The target, NAD(P)H-dependent oxidoreductase subunit E from Chloroflexota (possibly one domain): MNSLAKKYPEETARILAQYPADQKRAAIIPLLHLTQQDDGFISIAAMNDVADLADVSVTDVASIVGYYTLFHDHPEGKIRLQVCTDVACMLRGAREYLTALSKGLGIQPGETTPDGLVTLEEVKCLAACDHAPMFQSQIGDMIEYHENQTPEKTLDWLRSMSASVKGGES

The starting binder, a nanobody: QVQLVESGGGLVQAGGSLRLSCAASRSIDDFYIMGWYRQAPGKQRELVADIYLFGNTKYADSVKGRFTIARDNAKNTAYLQMNSLKPEDTAVYYCNAGLLDSMNEELWGQGTQVTVSS

The site spans two target helices, around L105 and L155, and the loops carrying G106 and P114. Its hydrophobic side chains lie alongside charged ones such as R159. Numbering is sequential along each chain, with no antibody scheme.

All structures and binding effects here are computed, not measured. Each mutant is made from and compared with the parent, the best binder so far.

Binder Y52 in CDR2 rests on target L105 and G106, and binder F54 on target L105, L117 and L158. Is binding increased, decreased or unchanged by Y to Q at position 52 plus F to Y at position 54?

Prediction: Greatly decreased. No reliable binding pose emerges. Added polarity may suit these leucines poorly, though the two effects cannot be separated here.

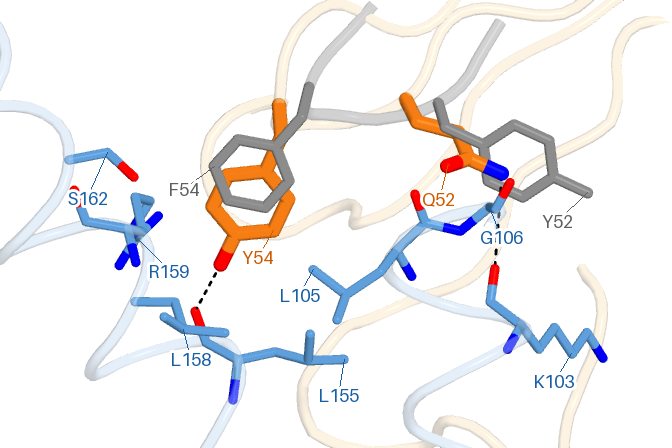
Y to Q at 52 and F to Y at 54 near target L105, G106 and L158, with old side chains gray, new ones orange and target residues blue. Dashes in these pictures mark polar contacts in a single prediction; a bond that most other predictions lack is treated as absent in the text.

Binder S102 in CDR3 has no stable contact with the target. Does S to D at position 102 make a better binder?

Prediction: No, it is about the same, and the parent stays. Aspartate finds no partner either, which probably explains the indifference.

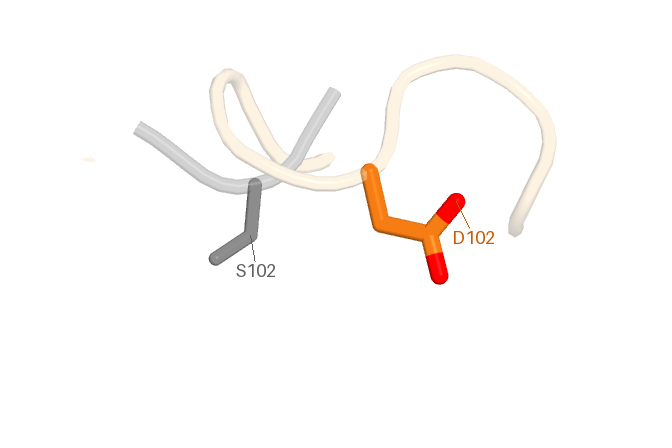
S to D at 102, with no target residue close enough to draw.

Binder E105 in CDR3 also lacks a lasting contact. Is there any binding benefit from E to R at position 105?

Prediction: Yes, a benefit, and this mutant becomes the parent. The arginine makes no steady contact itself, but binder M103 now touches target E152. Charge reversal might favor the approach to that acidic residue, but direct contacts do not explain the gain.

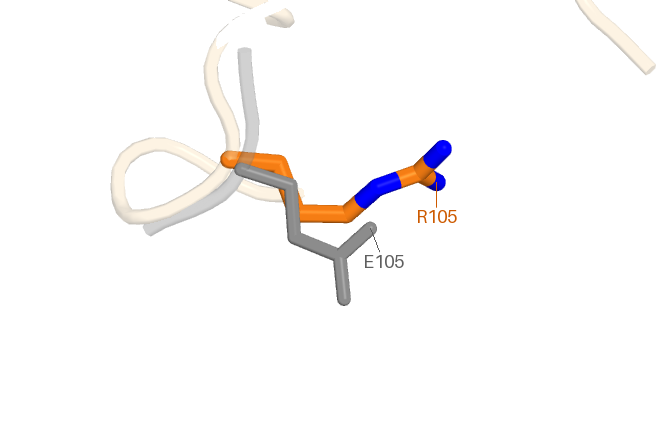
E to R at 105, with no target residue within drawing range.

Binder M103 lies against target P151, E152 and L155, with a backbone hydrogen bond to E152. Does M to N at position 103 hurt binding?

Prediction: Yes, badly. The binder can no longer be placed with confidence. Short, polar asparagine probably cannot cover this helix as flexible, nonpolar methionine does.

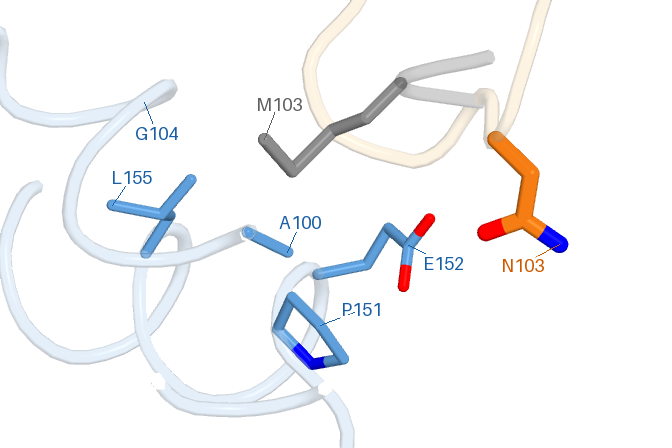
M to N at 103, overlaid on the parent's pose near target P151, E152 and L155.

Binder D30 in CDR1 forms a salt bridge with target R159. What happens to binding with D to Y at position 30?

Prediction: It likely goes down. Tyrosine holds no contact, and binder D29 loses its backbone hydrogen bond to R159. The charge pair may steady this part of the loop.

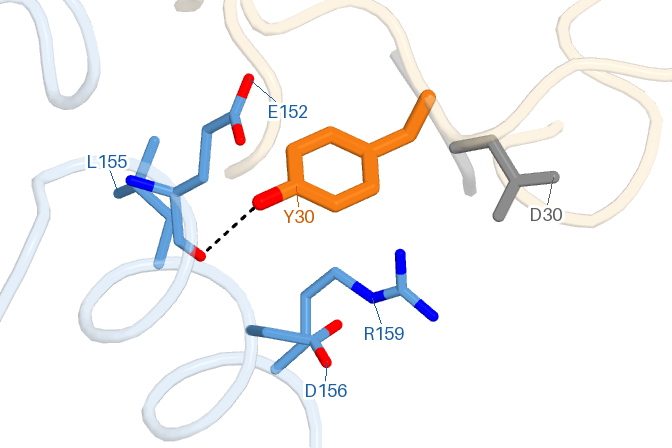
D to Y at 30 near target D156 and R159.

Binder N56 in CDR2 hydrogen-bonds to the backbone of target L105 and touches target P114. Does N to I at position 56 leave binding increased, decreased or unchanged?

Prediction: Sharply decreased, with no dependable pose. Isoleucine's side chain cannot hydrogen-bond, so it may leave the target backbone without a partner.

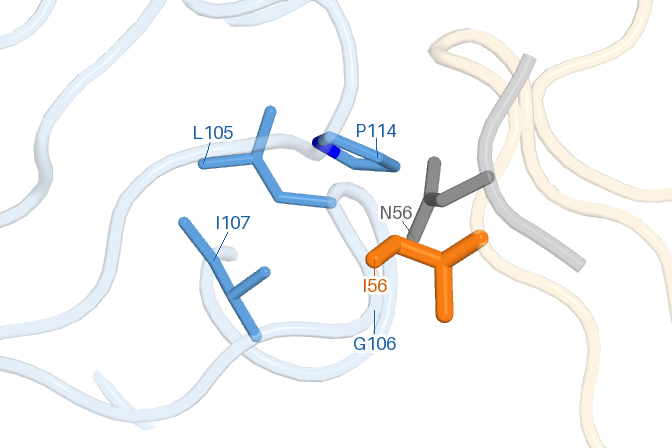
N to I at 56 near target L105, G106 and P114.

Binder Y52 covers target L105 and G106, while binder M103 meets target P151, E152 and L155. Does Y to W at position 52 plus M to A at position 103 make a better binder?

Prediction: No, a far worse one, whose placement is uncertain. Tryptophan may be too bulky, alanine too small, or both.

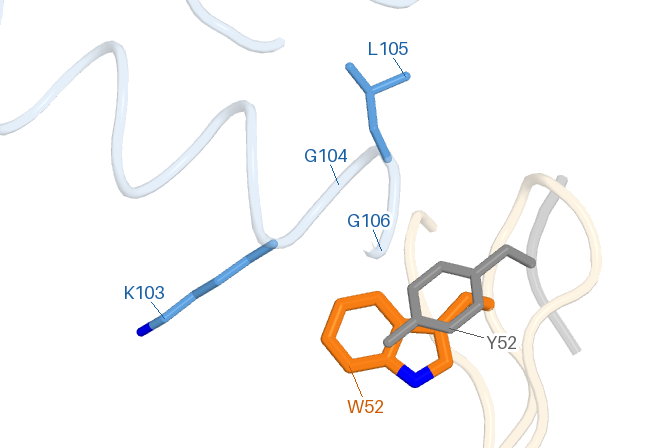
Y to W at 52 near target G104, L105 and G106.

Binder L100 in CDR3 leans on target L155 and D156, and binder Y52 on target L105 and G106. Is there any benefit from Y to G at position 52 plus L to N at position 100?

Prediction: None, the pair is a serious liability. No convincing pose remains. Both mutations remove nonpolar surface, and either could be responsible.

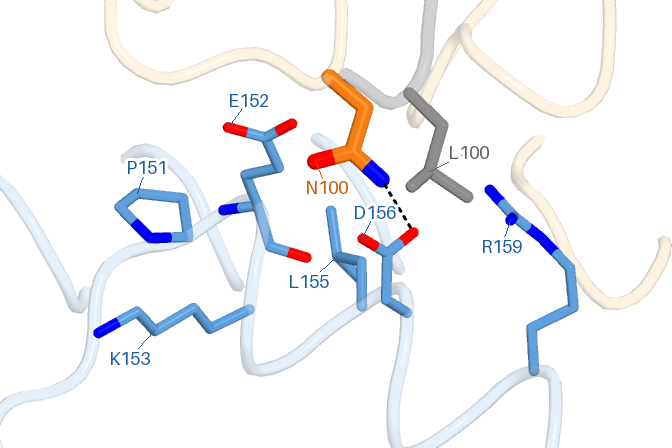
L to N at 100 near target L155, D156 and R159.

Binder N56 bonds to the target's L105 backbone, and binder M103 sits against target P151, E152 and L155. Does N to I at position 56 plus M to W at position 103 hurt binding?

Prediction: Yes, severely, leaving no clear pose. The isoleucine is already very damaging alone, so this says little about tryptophan.

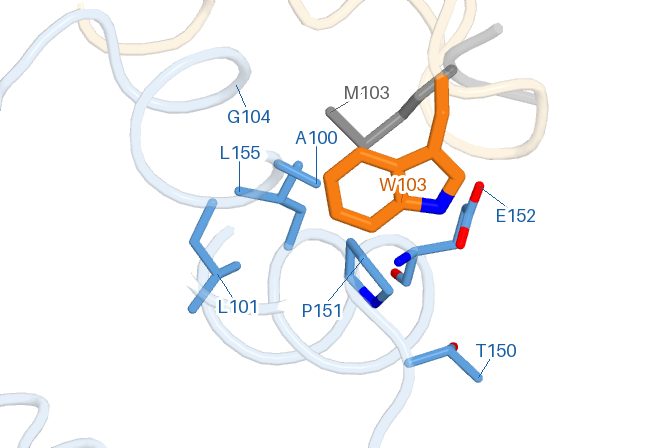
M to W at 103, overlaid on the parent's pose near target P151, E152 and L155.

Binder F54 nestles among target L105, L117, L158, R159 and S162. What happens to binding with F to Y at position 54 alone?

Prediction: It likely falls steeply, and the pose becomes unreliable. Tyrosine adds only a hydroxyl, suggesting that this leucine-lined pocket lacks room or a polar partner for it.

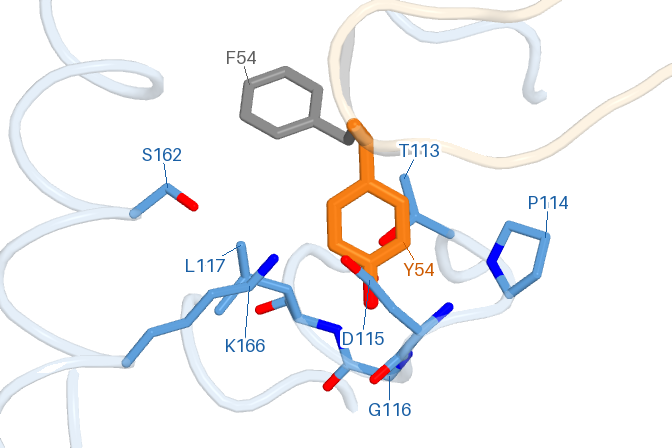
F to Y at 54, overlaid on the parent's pose near target D115, L117 and S162.

Binder D30 pairs with target R159. Is binding increased, decreased or unchanged by D to T at position 30?

Prediction: Decreased, with no trustworthy pose. Small threonine and large tyrosine both fall short, pointing to lost charge rather than size.

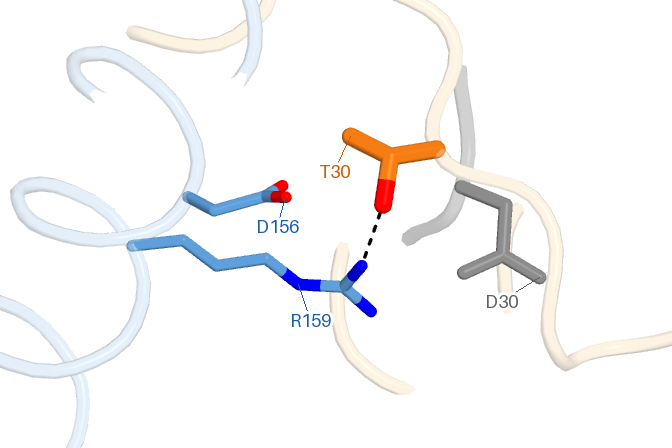
D to T at 30 near target D156 and R159.

Binder N56 contacts the target's L105 backbone and P114. Does N to T at position 56 make a better binder?

Prediction: Yes, it does, and the mutation is carried forward. Threonine keeps both contacts and adds packing on target G106. Binder F54 gains a backbone-to-backbone hydrogen bond with target D115, while binder Y32 loses touch with target K103. Threonine branches like isoleucine, so its hydroxyl and smaller size probably make the difference.

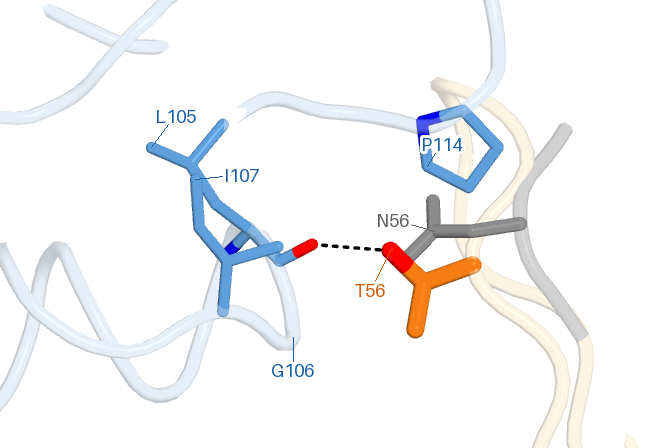
N to T at 56 near target L105, G106 and P114.

Binder D29 makes a backbone hydrogen bond to target R159, and binder D101 in CDR3 grazes target E152. Is there any benefit from D to L at position 29 plus D to E at position 101?

Prediction: Yes, a benefit, and both join the parent. The backbone bond survives, as it needs no particular side chain, and glutamate still only brushes E152. These unchanged contacts neither explain the gain nor show which mutation supplies it.

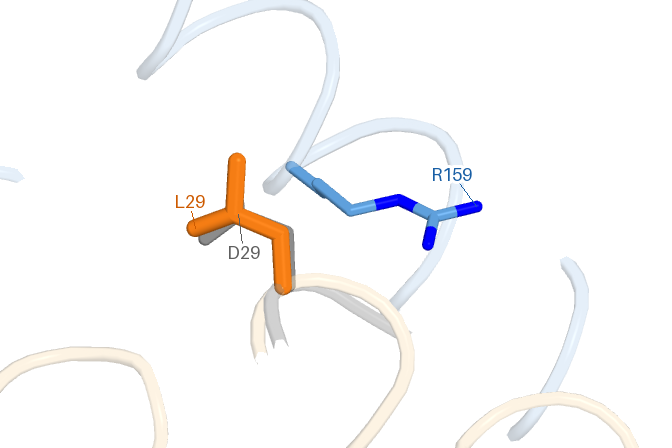
D to L at 29 near target R159.

Binder F54 now contacts target L105, T113, L117, L158 and R159, and bonds to the target's D115 backbone. Does F to N at position 54 hurt binding?

Prediction: Yes, greatly. No credible pose is found. A small amide probably leaves the hydrophobic pocket unfilled.

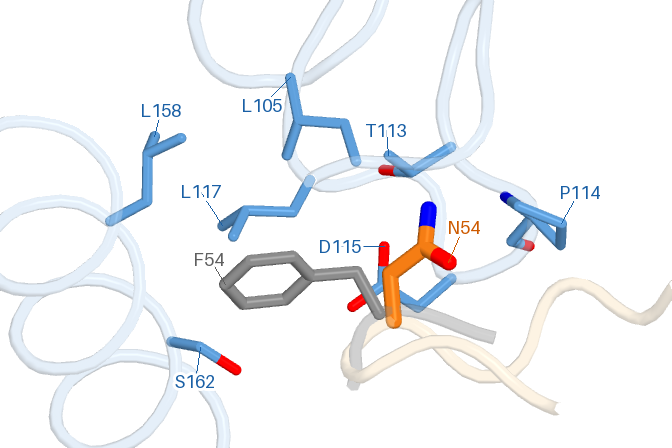
F to N at 54, overlaid on the parent's pose near target L105, L117 and L158.

Binder Y52 lies across target G104, L105 and G106, and binder L53 touches target R159. What happens to binding with Y to K at position 52 plus L to I at position 53?

Prediction: It likely goes down. Isoleucine still reaches R159 and lysine keeps L105 and G106, but the G104 contact goes, and binder K58 leaves target G106. Lysine's long chain may partly replace the ring, though either mutation could cause the drop.

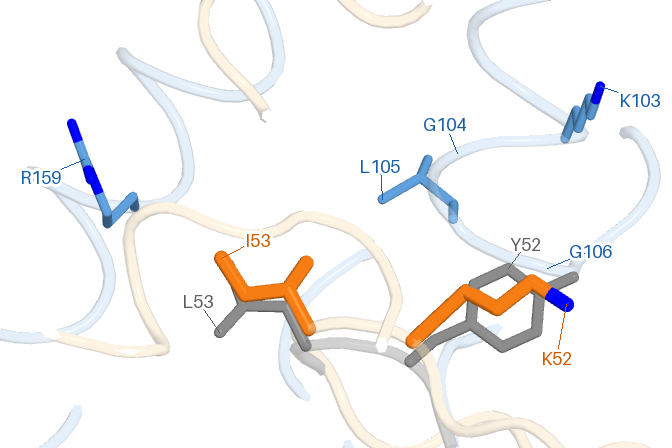
Y to K at 52 and L to I at 53 near target G104, L105, G106 and R159.

With binder Y52 spanning that same target stretch, is binding increased, decreased or unchanged by Y to S at position 52 alone?

Prediction: Greatly decreased. Serine only skims target G104 and L105. Binder F54 trades target R159 for L155, binder K58 loses target G106, and binder M103 gains a backbone hydrogen bond to target E152. Serine seems too short to cover a surface where glycines leave the backbone exposed.

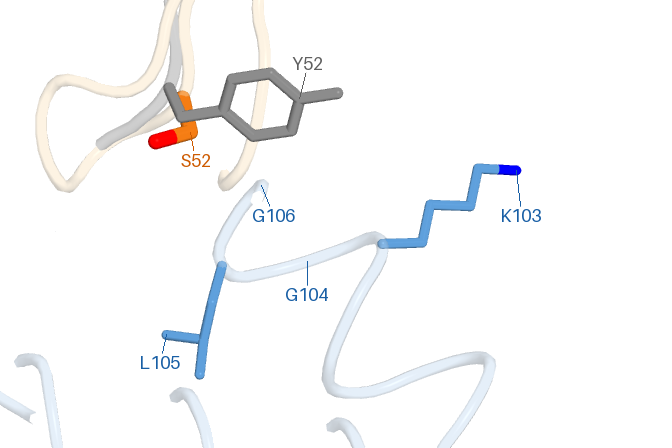
Y to S at 52 near target G104, L105 and G106.

Binder D30 and L53 both engage target R159, by salt bridge and packing respectively. Does D to H at position 30 plus L to V at position 53 make a better binder?

Prediction: No, a much worse one, without a well-defined pose. Losing the acid probably hurts again, and the shorter valine may add to the cost.

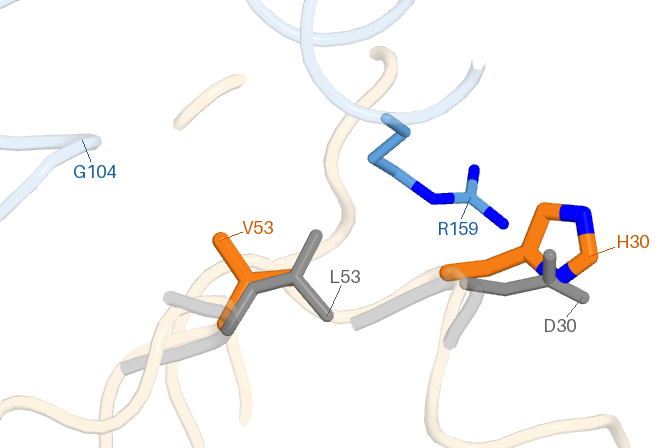
D to H at 30 and L to V at 53 near target G104 and R159.

The best design overall: QVQLVESGGGLVQAGGSLRLSCAASRSILDFYIMGWYRQAPGKQRELVADIYLFGTTKYADSVKGRFTIARDNAKNTAYLQMNSLKPEDTAVYYCNAGLLESMNRELWGQGTQVTVSS

It carries D to L at position 29, N to T at position 56, D to E at position 101 and E to R at position 105. It is predicted to bind far better than the start, with moderate confidence in the modelled interface.

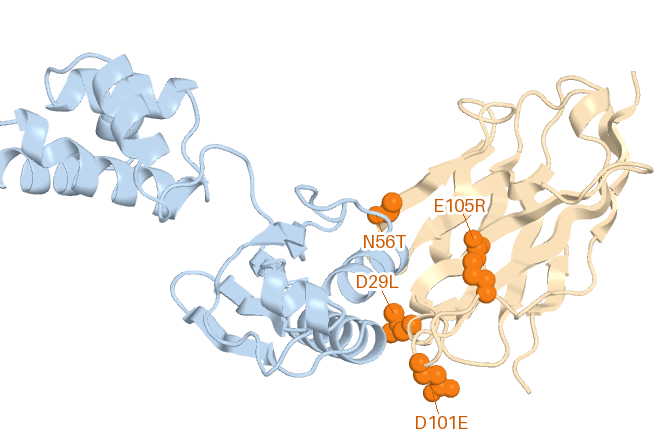
The final complex, with the target pale blue, the binder pale orange and side chains that differ from the start as orange spheres.

The predictions favor a binder whose CDR2 puts phenylalanine at 54 into the target's leucine pocket, tyrosine at 52 across target G104 to G106, and a small hydrogen-bonding side chain at 56, preferably threonine, against the target's L105 backbone. They also favor aspartate at binder position 30 for target R159, and methionine at 103 against the helix bearing target L155. Binder L100 probably helps there too, though it is never changed alone. Outside the direct contacts, arginine is preferred to glutamate at binder position 105, while L29 and E101 are supported only as a pair. The binder changes to avoid, by these predictions, are added polarity at 54, a tiny side chain at 52, a purely nonpolar one at 56, a short polar one at 103, and loss of the negative charge at 30.